# Reshaping a minibinder against a bacterial carbohydrate-binding protein

The target is a bacterial carbohydrate-binding domain-containing protein, possibly a single domain of it.

Target sequence: MRAIISCSSDTGGGPRPLKYRVHRLAEAMPIDGNWDKPQWQKVAPLEIKNFMGEKPEHFPKAQAKVLYDDKYIYVIFRVEDQYVRAVAKEYHGEVWKDSCVEFFFTPGEDVSLGYFNLEVNCGGTALFHFQKIPRKDARSIDVADMEQIEIAHSLPKVVEPEITMPTTWTIEYRLPIGVLEKYGQVIRPAPGVVWRANFYKCGDDTSHPHWLTWSVIDKPEPDFHLPQFFGVLEFTQ

The site is made largely of loops and strands, mixing tryptophans and prolines with many acidic side chains. A helical minibinder of 74 residues meets it mainly through its second helix.

Starting binder: MTLEEKFAEALILVRQVAELAEQRPGDEEVKRMARKFYAQIHTAHRMGEADAERLLGKAIEDQRAFIAKVRAQS

Co-folded model of the target and the binder:
Amino acid sequence: MRAIISCSSDTGGGPRPLKYRVHRLAEAMPIDGNWDKPQWQKVAPLEIKNFMGEKPEHFPKAQAKVLYDDKYIYVIFRVEDQYVRAVAKEYHGEVWKDSCVEFFFTPGEDVSLGYFNLEVNCGGTALFHFQKIPRKDARSIDVADMEQIEIAHSLPKVVEPEITMPTTWTIEYRLPIGVLEKYGQVIRPAPGVVWRANFYKCGDDTSHPHWLTWSVIDKPEPDFHLPQFFGVLEFTQ
Amino acid sequence: MTLEEKFAEALILVRQVAELAEQRPGDEEVKRMARKFYAQIHTAHRMGEADAERLLGKAIEDQRAFIAKVRAQS
Repeated sequence: MRAIISCSSDTGGGPRPLKYRVHRLAEAMPIDGNWDKPQWQKVAPLEIKNFMGEKPEHFPKAQAKVLYDDKYIYVIFRVEDQYVRAVAKEYHGEVWKDSCVEFFFTPGEDVSLGYFNLEVNCGGTALFHFQKIPRKDARSIDVADMEQIEIAHSLPKVVEPEITMPTTWTIEYRLPIGVLEKYGQVIRPAPGVVWRANFYKCGDDTSHPHWLTWSVIDKPEPDFHLPQFFGVLEFTQ
Repeated sequence: MTLEEKFAEALILVRQVAELAEQRPGDEEVKRMARKFYAQIHTAHRMGEADAERLLGKAIEDQRAFIAKVRAQS
């Protein structure tokens, strides 16, 4: 086991949370899964390329982009993948077992407010929880509220048997801020507001499971439910 | 075993499976099992405590049996 070399007198010791600037969307856009549409073209992507423990054999290139307006958070993911599965078909199903992208966030700067985890497989099926204590007090978001989230997916709802060749896919959604307010305290996005968040790519029951993160999680095994390691979303113009 | 002890034990065991996979580079079954056992730890982290205890208990049993099987083949 290697000793950690500390530079505690430096400003840059240890892993630091990543930061991503979220710009305001000026006009409504369609939710259609098109990564190249004008509203996303000038938005810088974040890269979901960190891992916990051993580097996985399968290391898909996974990216996301985020925008906001007064009503919604907009997210798009693009994954250059190879082992692609979607068999969960119901809200709150076991989507993480499929090829899956995830957005975990505290809607504010203080992670003690709790966090939401929105998990969407490559077929567009979603699981969405709110919890303050990881794995102890999770609430499923009501199906009627889930239905207010507009989701687009470039692959069919079901992908079975598993695709085992290079395949690029997208997931895009808009998430009503008002839905979040039904479940927890929310500091609404506006210039200068900060949320804590992370973005993940996984596929637990694919033939080549992997657990990738945007912001670094300093743990020896895969665990996404660690809000102390969330990165920073800085809302701006 | 407490839940925390089960997580620790499952991690220890899956690392042993990974070591066996490294010693047997052409053995796709050992590699596949290493990946599945490692994935079970992630799944347990997203479950409530009772479900996680049940899953990890089974995973530990399965890992021990698999390790013994592979070592017996050498």

Every structure and binding effect described here is computed, not measured. Each candidate applies its replacements to the running best, initially the starting binder.

## Y38→N/A39→K

On the binder's second helix, Y38 rests against target W211 and P222 and hydrogen-bonds to the P220 backbone, while A39 sits on target P209 and W211. How does Y38→N/A39→K alter the way the binder recognises the target?

Predicted recognition worsens, and no reliable pose emerges. Asparagine may give up useful ring packing, and lysine may not fit where alanine does.

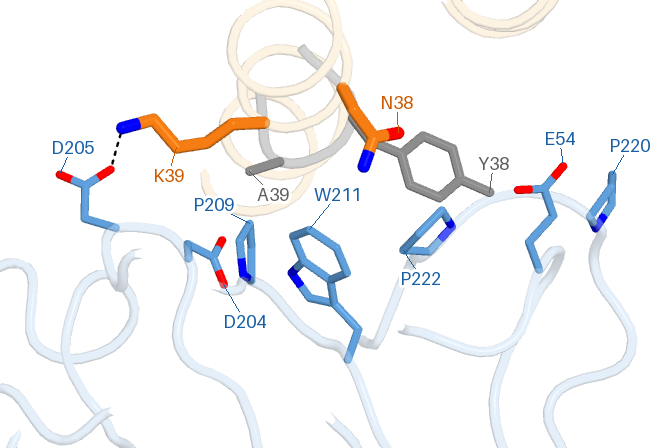
Y38→N/A39→K near target P209, W211 and P222, with old side chains gray, new ones orange and target residues blue. In every panel, a dashed line is a polar contact in that particular model; the description keeps to bonds found in a majority of the models.

## H42→M/H45→Q

Binder H42 hydrogen-bonds to target D204 and W211 and also touches P222 and F224. Binder H45 hydrogen-bonds to target R135, E221 and D223. Gain, loss or no change from H42→M/H45→Q?

Essentially no change is predicted, so the running best stays. Methionine still lies against target W211, P222 and F224, glutamine bonds to the P222 backbone, and binder R46 gains a salt bridge to target D204. These contacts may offset the lost hydrogen bonds.

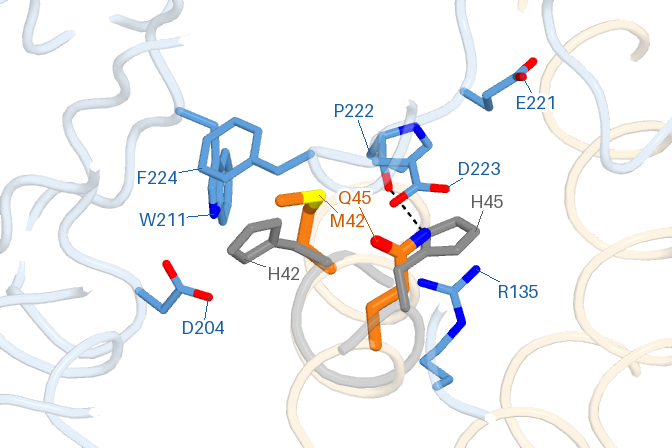
H42→M/H45→Q among target D204, W211, P222 and D223.

## R46→L/M47→W

Binder R46 lies against target W96 and forms salt bridges with E102 and E119; binder M47, in the following loop, grazes target R135. With R46→L/M47→W, is binding tightened or loosened?

Loosened, by the look of the prediction, which cannot place the binder with confidence. Leucine cannot pair with the glutamates, a likely cost, though the bulky tryptophan may contribute.

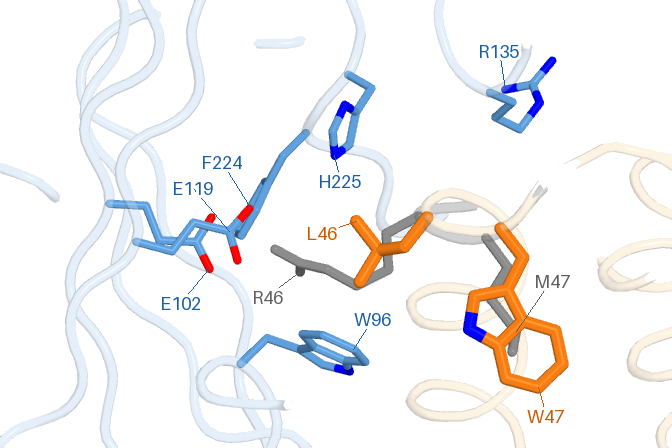
R46→L/M47→W with target W96, E102, E119 and R135.

## K31→H/T43→I

In the binder's second helix, K31 only brushes target E57, and T43 hydrogen-bonds to target D204. How would you characterise the effect of K31→H/T43→I?

Unfavourable: predicted binding suffers, and the pose is uncertain. Isoleucine puts a nonpolar group beside a carboxylate, while histidine reduces positive charge near an acidic surface. Either could be responsible.

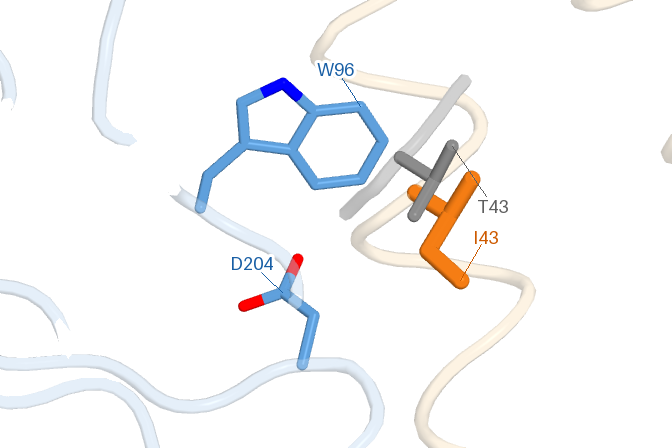
T43→I beside target W96 and D204.

## K31→R/A39→Q

Binder K31 has marginal contact with target E57, whereas A39 nestles against target P209 and W211. What does K31→R/A39→Q do to recognition?

Recognition worsens in the model, leaving no dependable arrangement to inspect. Since arginine preserves the charge, crowding by glutamine seems the likelier cause.

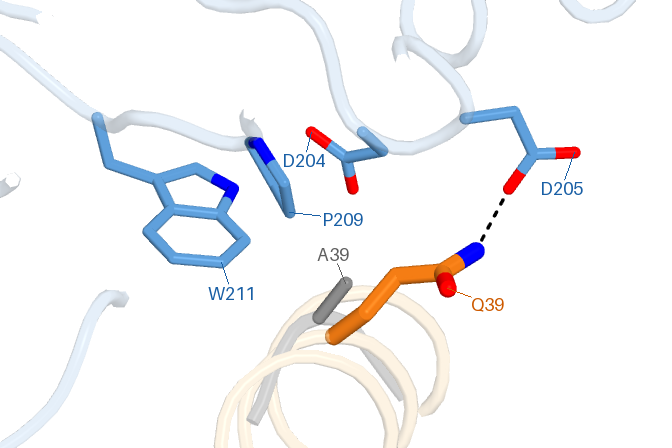
A39→Q beside target D204, P209 and W211.

## Y38→N/I41→L

Binder Y38 contacts target W211, P220 and P222, and I41, a helical turn away, leans on target E221. Gain, loss or no change from Y38→N/I41→L?

A predicted loss, with the binder's placement unresolved. Both candidates carrying N38 fare worse, suggesting that the ring matters, although each includes another replacement.

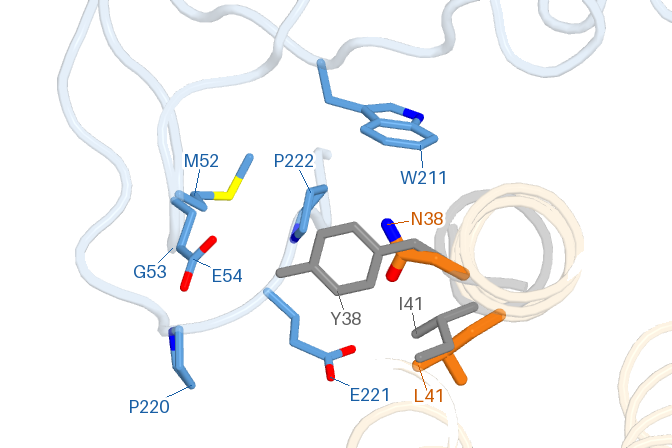
Y38→N/I41→L near target W211, E221 and P222.

## H42→F/R46→F

Binder H42 hydrogen-bonds to target D204 and W211, and R46 pairs with target E102 and E119 beside W96. Does H42→F/R46→F tighten or loosen binding?

It appears to loosen it, and the computed complex is unreliable. Phenylalanine offers packing surface but neither side-chain hydrogen bonds nor charge, probably a poor exchange among these acidic residues.

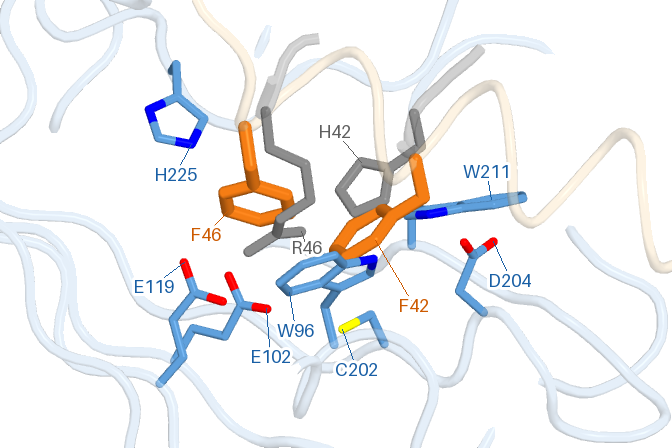
H42→F/R46→F among target W96, E119, D204 and W211.

## E22→R/Y38→F

E22, on the binder's first helix, has no lasting target contact. Binder Y38 touches target W211 and P222 and bonds to the P220 backbone. How would you characterise the effect of E22→R/Y38→F?

Strongly favourable: predicted binding improves greatly, and this becomes the running best. R22 forms a salt bridge with target E54, while F38 keeps W211 without the backbone bond. Binder H42 and T43 gain contacts with target W96, and R46 loses its bridge to target E102. Reversing the charge plausibly turns repulsion into attraction, and removing the hydroxyl may let the helix settle differently, but their shares cannot be separated.

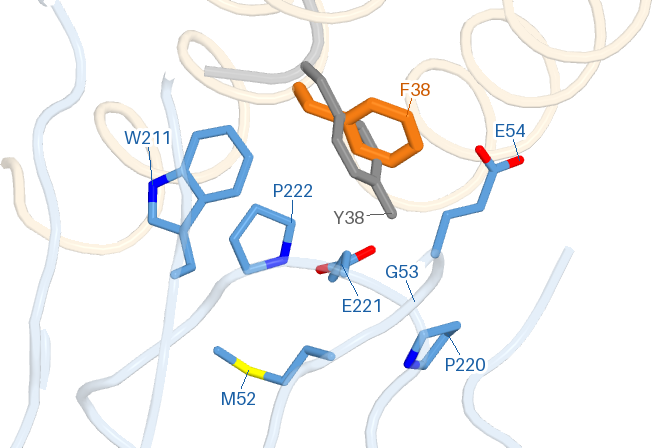
Y38→F near target E54, W211, P220 and P222.

## T43→S/M47→L

Binder T43 now hydrogen-bonds to target W96, and M47 skims target R135. How does T43→S/M47→L alter recognition?

Predicted recognition is about the same, and neither replacement is kept. S43 retains the bond and L47 settles against target W96, while binder R35 loses a bond to the backbone of target S207. A small hydroxyl-bearing side chain may suffice at position 43.

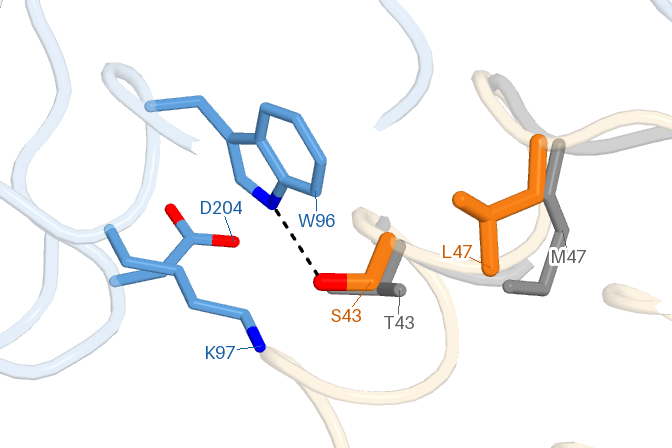
T43→S/M47→L with target W96, K97 and D204.

## R46→K/S74→D

Binder R46 rests on target W96 and H225 and pairs with E119. The binder's last residue, S74, has no regular partner. Gain, loss or no change from R46→K/S74→D?

Loss, according to the prediction. K46 bridges to target E102 and E119 and keeps W96, but no longer touches H225; D74 stays unengaged. Arginine's flat guanidinium group may suit these rings better, or added negative charge may disfavour an acidic site.

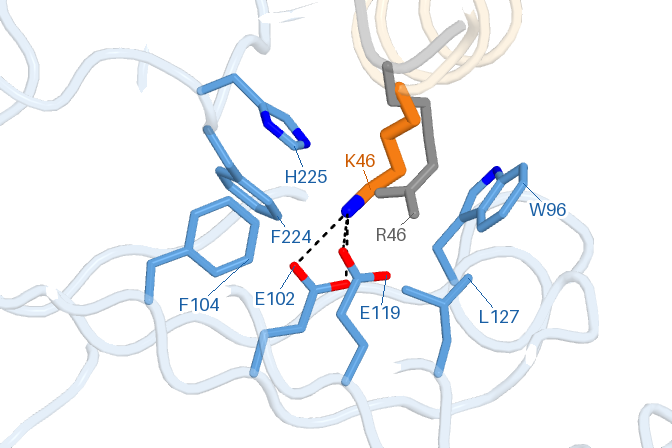
R46→K among target W96, E102, E119 and H225.

## R35→M/H45→D

Binder R35 pairs with target E57, bonds to the S207 backbone and touches P209. Binder H45 bonds to target R135, E221 and D223. With R35→M/H45→D, is binding tightened or loosened?

Greatly loosened, judging by the model, which finds no convincing pose. Methionine cannot make the salt bridge, and aspartate would face acidic neighbours, so both plausibly spoil the charge match.

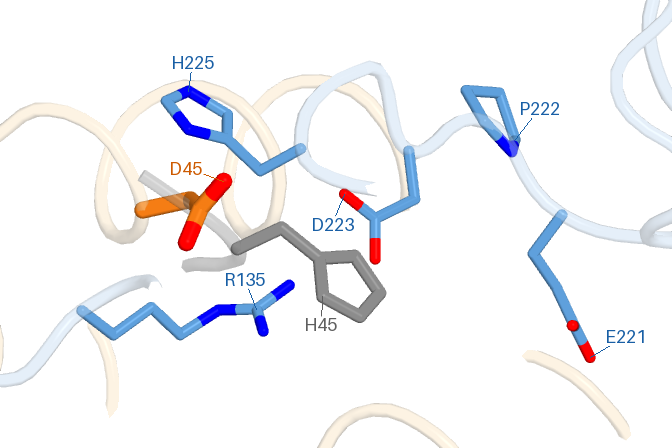
H45→D beside target R135, E221 and D223.

## H45→W/G48→Y

Binder H45 sits against target E221 and D223, and loop residue G48 scarcely reaches target R135. What is the effect of H45→W/G48→Y on binding?

Very unfavourable: predicted binding suffers badly, with no trustworthy pose. The large rings may crowd the target's loops, and losing glycine may strain the binder's own turn.

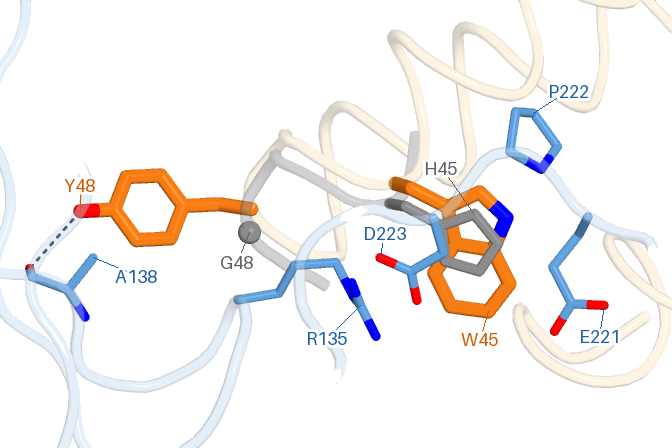
H45→W/G48→Y near target R135, E221 and D223.

## I12→K/M47→L

I12, on the binder's first helix, makes no consistent target contact, and M47 only grazes target R135. How does I12→K/M47→L change recognition?

Predicted recognition improves, giving a new running best. Neither replaced residue gains a contact, but binder F7 and E49 now lie against target R135, with E49 adding a backbone-to-backbone hydrogen bond. A subtle repositioning or extra positive charge could help; the replaced residues' own contacts do not explain the gain.

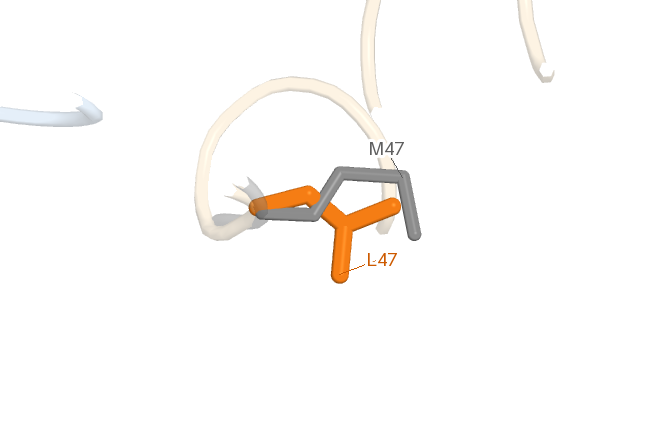
M47→L, with no target residue near enough to draw.

## F7→Y/A39→M

Binder F7 rests on target R135, and A39 now fits against target D204 and W211. Gain, loss or no change from F7→Y/A39→M?

A large predicted loss, without a settled pose. Methionine, like lysine and glutamine before it, probably overfills the space at position 39, although the new tyrosine hydroxyl cannot be ruled out.

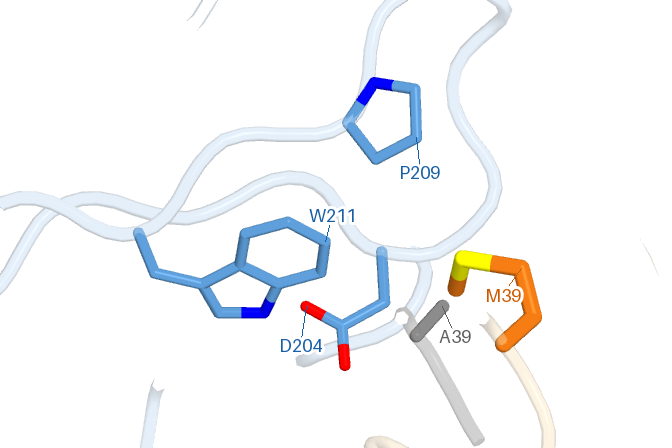
A39→M beside target D204, P209 and W211.

## K6→L/F38→Y

Binder K6 has no stable target partner, while F38 lies against target W211 and P222. Does K6→L/F38→Y tighten or loosen binding?

It loosens it sharply in the prediction. Y38 touches the same residues and L6 remains unengaged, so the contacts offer no explanation. A cost for the hydroxyl would agree with the earlier gain involving F38, but lost positive charge could also matter.

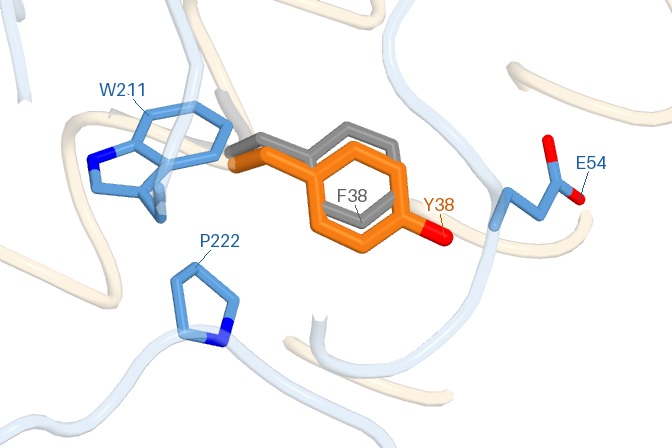
F38→Y with target E54, W211 and P222.

## E4→D/R15→K

On the binder's first helix, E4 brushes target R135 and R15 brushes target P220. How would you characterise the effect of E4→D/R15→K?

Neutral: predicted binding is roughly unaltered, and the running best stands. D4 has no lasting contact and K15 still skims target P220. Both replacements preserve charge at the rim, which probably explains the tolerance.

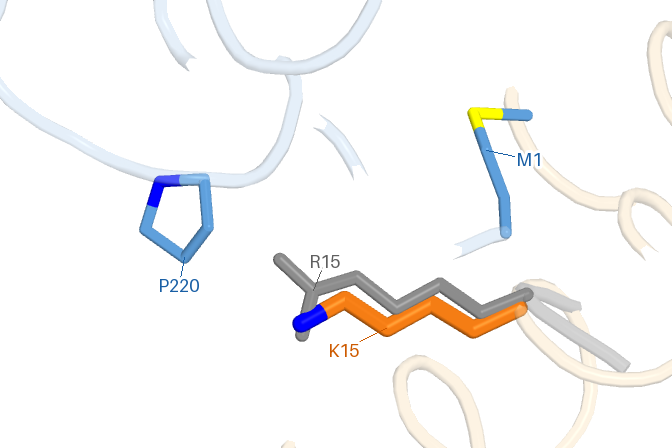
R15→K near target M1 and P220.

## A39→L/R46→H

Binder A39 abuts target D204 and W211, and R46 engages target W96, H225 and E119. How does A39→L/R46→H alter recognition?

Modelled recognition worsens greatly, and the binder has no assured position. Leucine probably crowds position 39, while the shorter, mostly neutral histidine is unlikely to maintain arginine's salt bridge.

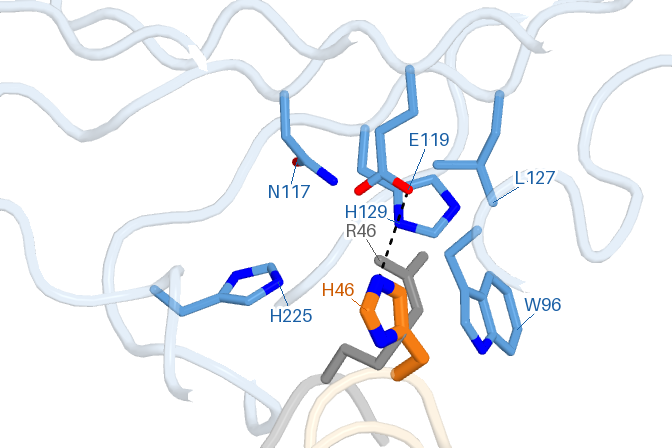
R46→H among target W96, E119 and H225.

## R22→K/R46→K

Binder R22 pairs with target E54, and R46 pairs with target E119 while touching W96 and H225. Gain, loss or no change from R22→K/R46→K?

A computed loss, so neither is kept. K22 does not hold target E54, and K46 again gains target E102 but loses H225. Binder E28 also comes close to the like-charged target E57. Since net charge is preserved, arginine's reach and shape seem to matter at one or both positions.

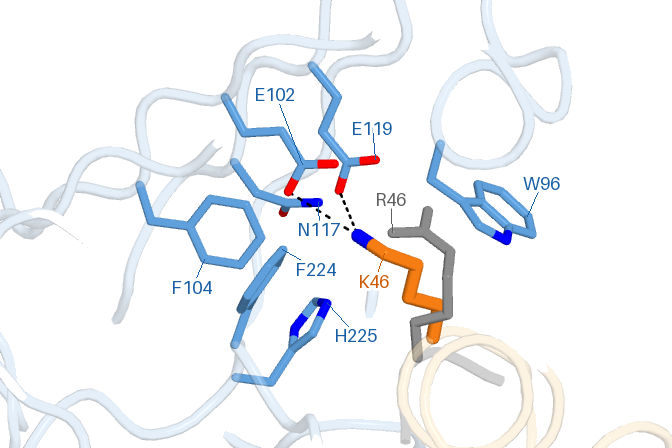
R46→K with target W96, E102, E119 and H225.

## The resulting binder

The overall best carries E22→R/Y38→F and I12→K/M47→L, and is predicted to bind far better than the start.

Final binder: MTLEEKFAEALKLVRQVAELARQRPGDEEVKRMARKFFAQIHTAHRLGEADAERLLGKAIEDQRAFIAKVRAQS

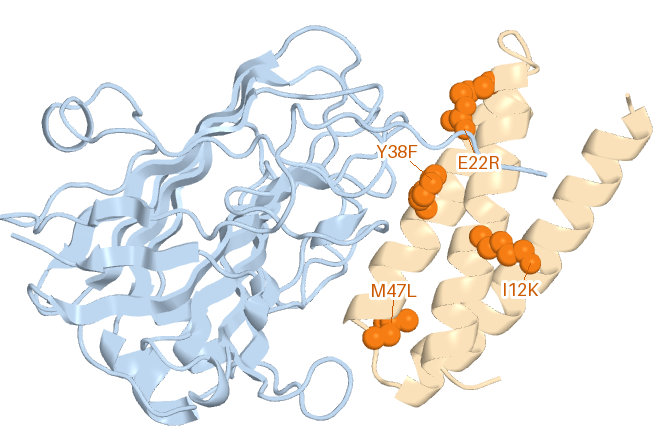
The whole final complex, with the target pale blue, the binder pale orange and side chains that differ from the start as orange spheres.

## What this target wants from a binder

The predictions favour a second helix fitted closely against target W211, P222 and W96. On the binder, that means phenylalanine at 38, alanine at 39 and a small hydroxyl-bearing residue at 43. Histidines at 42 and 45 combine packing with hydrogen bonds, though methionine and glutamine together do about as well.

Around this core, the models favour binder arginines at 22, 35 and 46, facing target E54, E57 and E119 respectively. Binder L11 and I41 rest on target E221, while F7 and E49 engage target R135.

Because the replacements come in pairs, individual cautions remain inferences. The predictions argue against enlarging binder position 39, losing the ring or restoring the hydroxyl at 38, putting an acid or a very bulky ring at 45, and exchanging R46, even for lysine.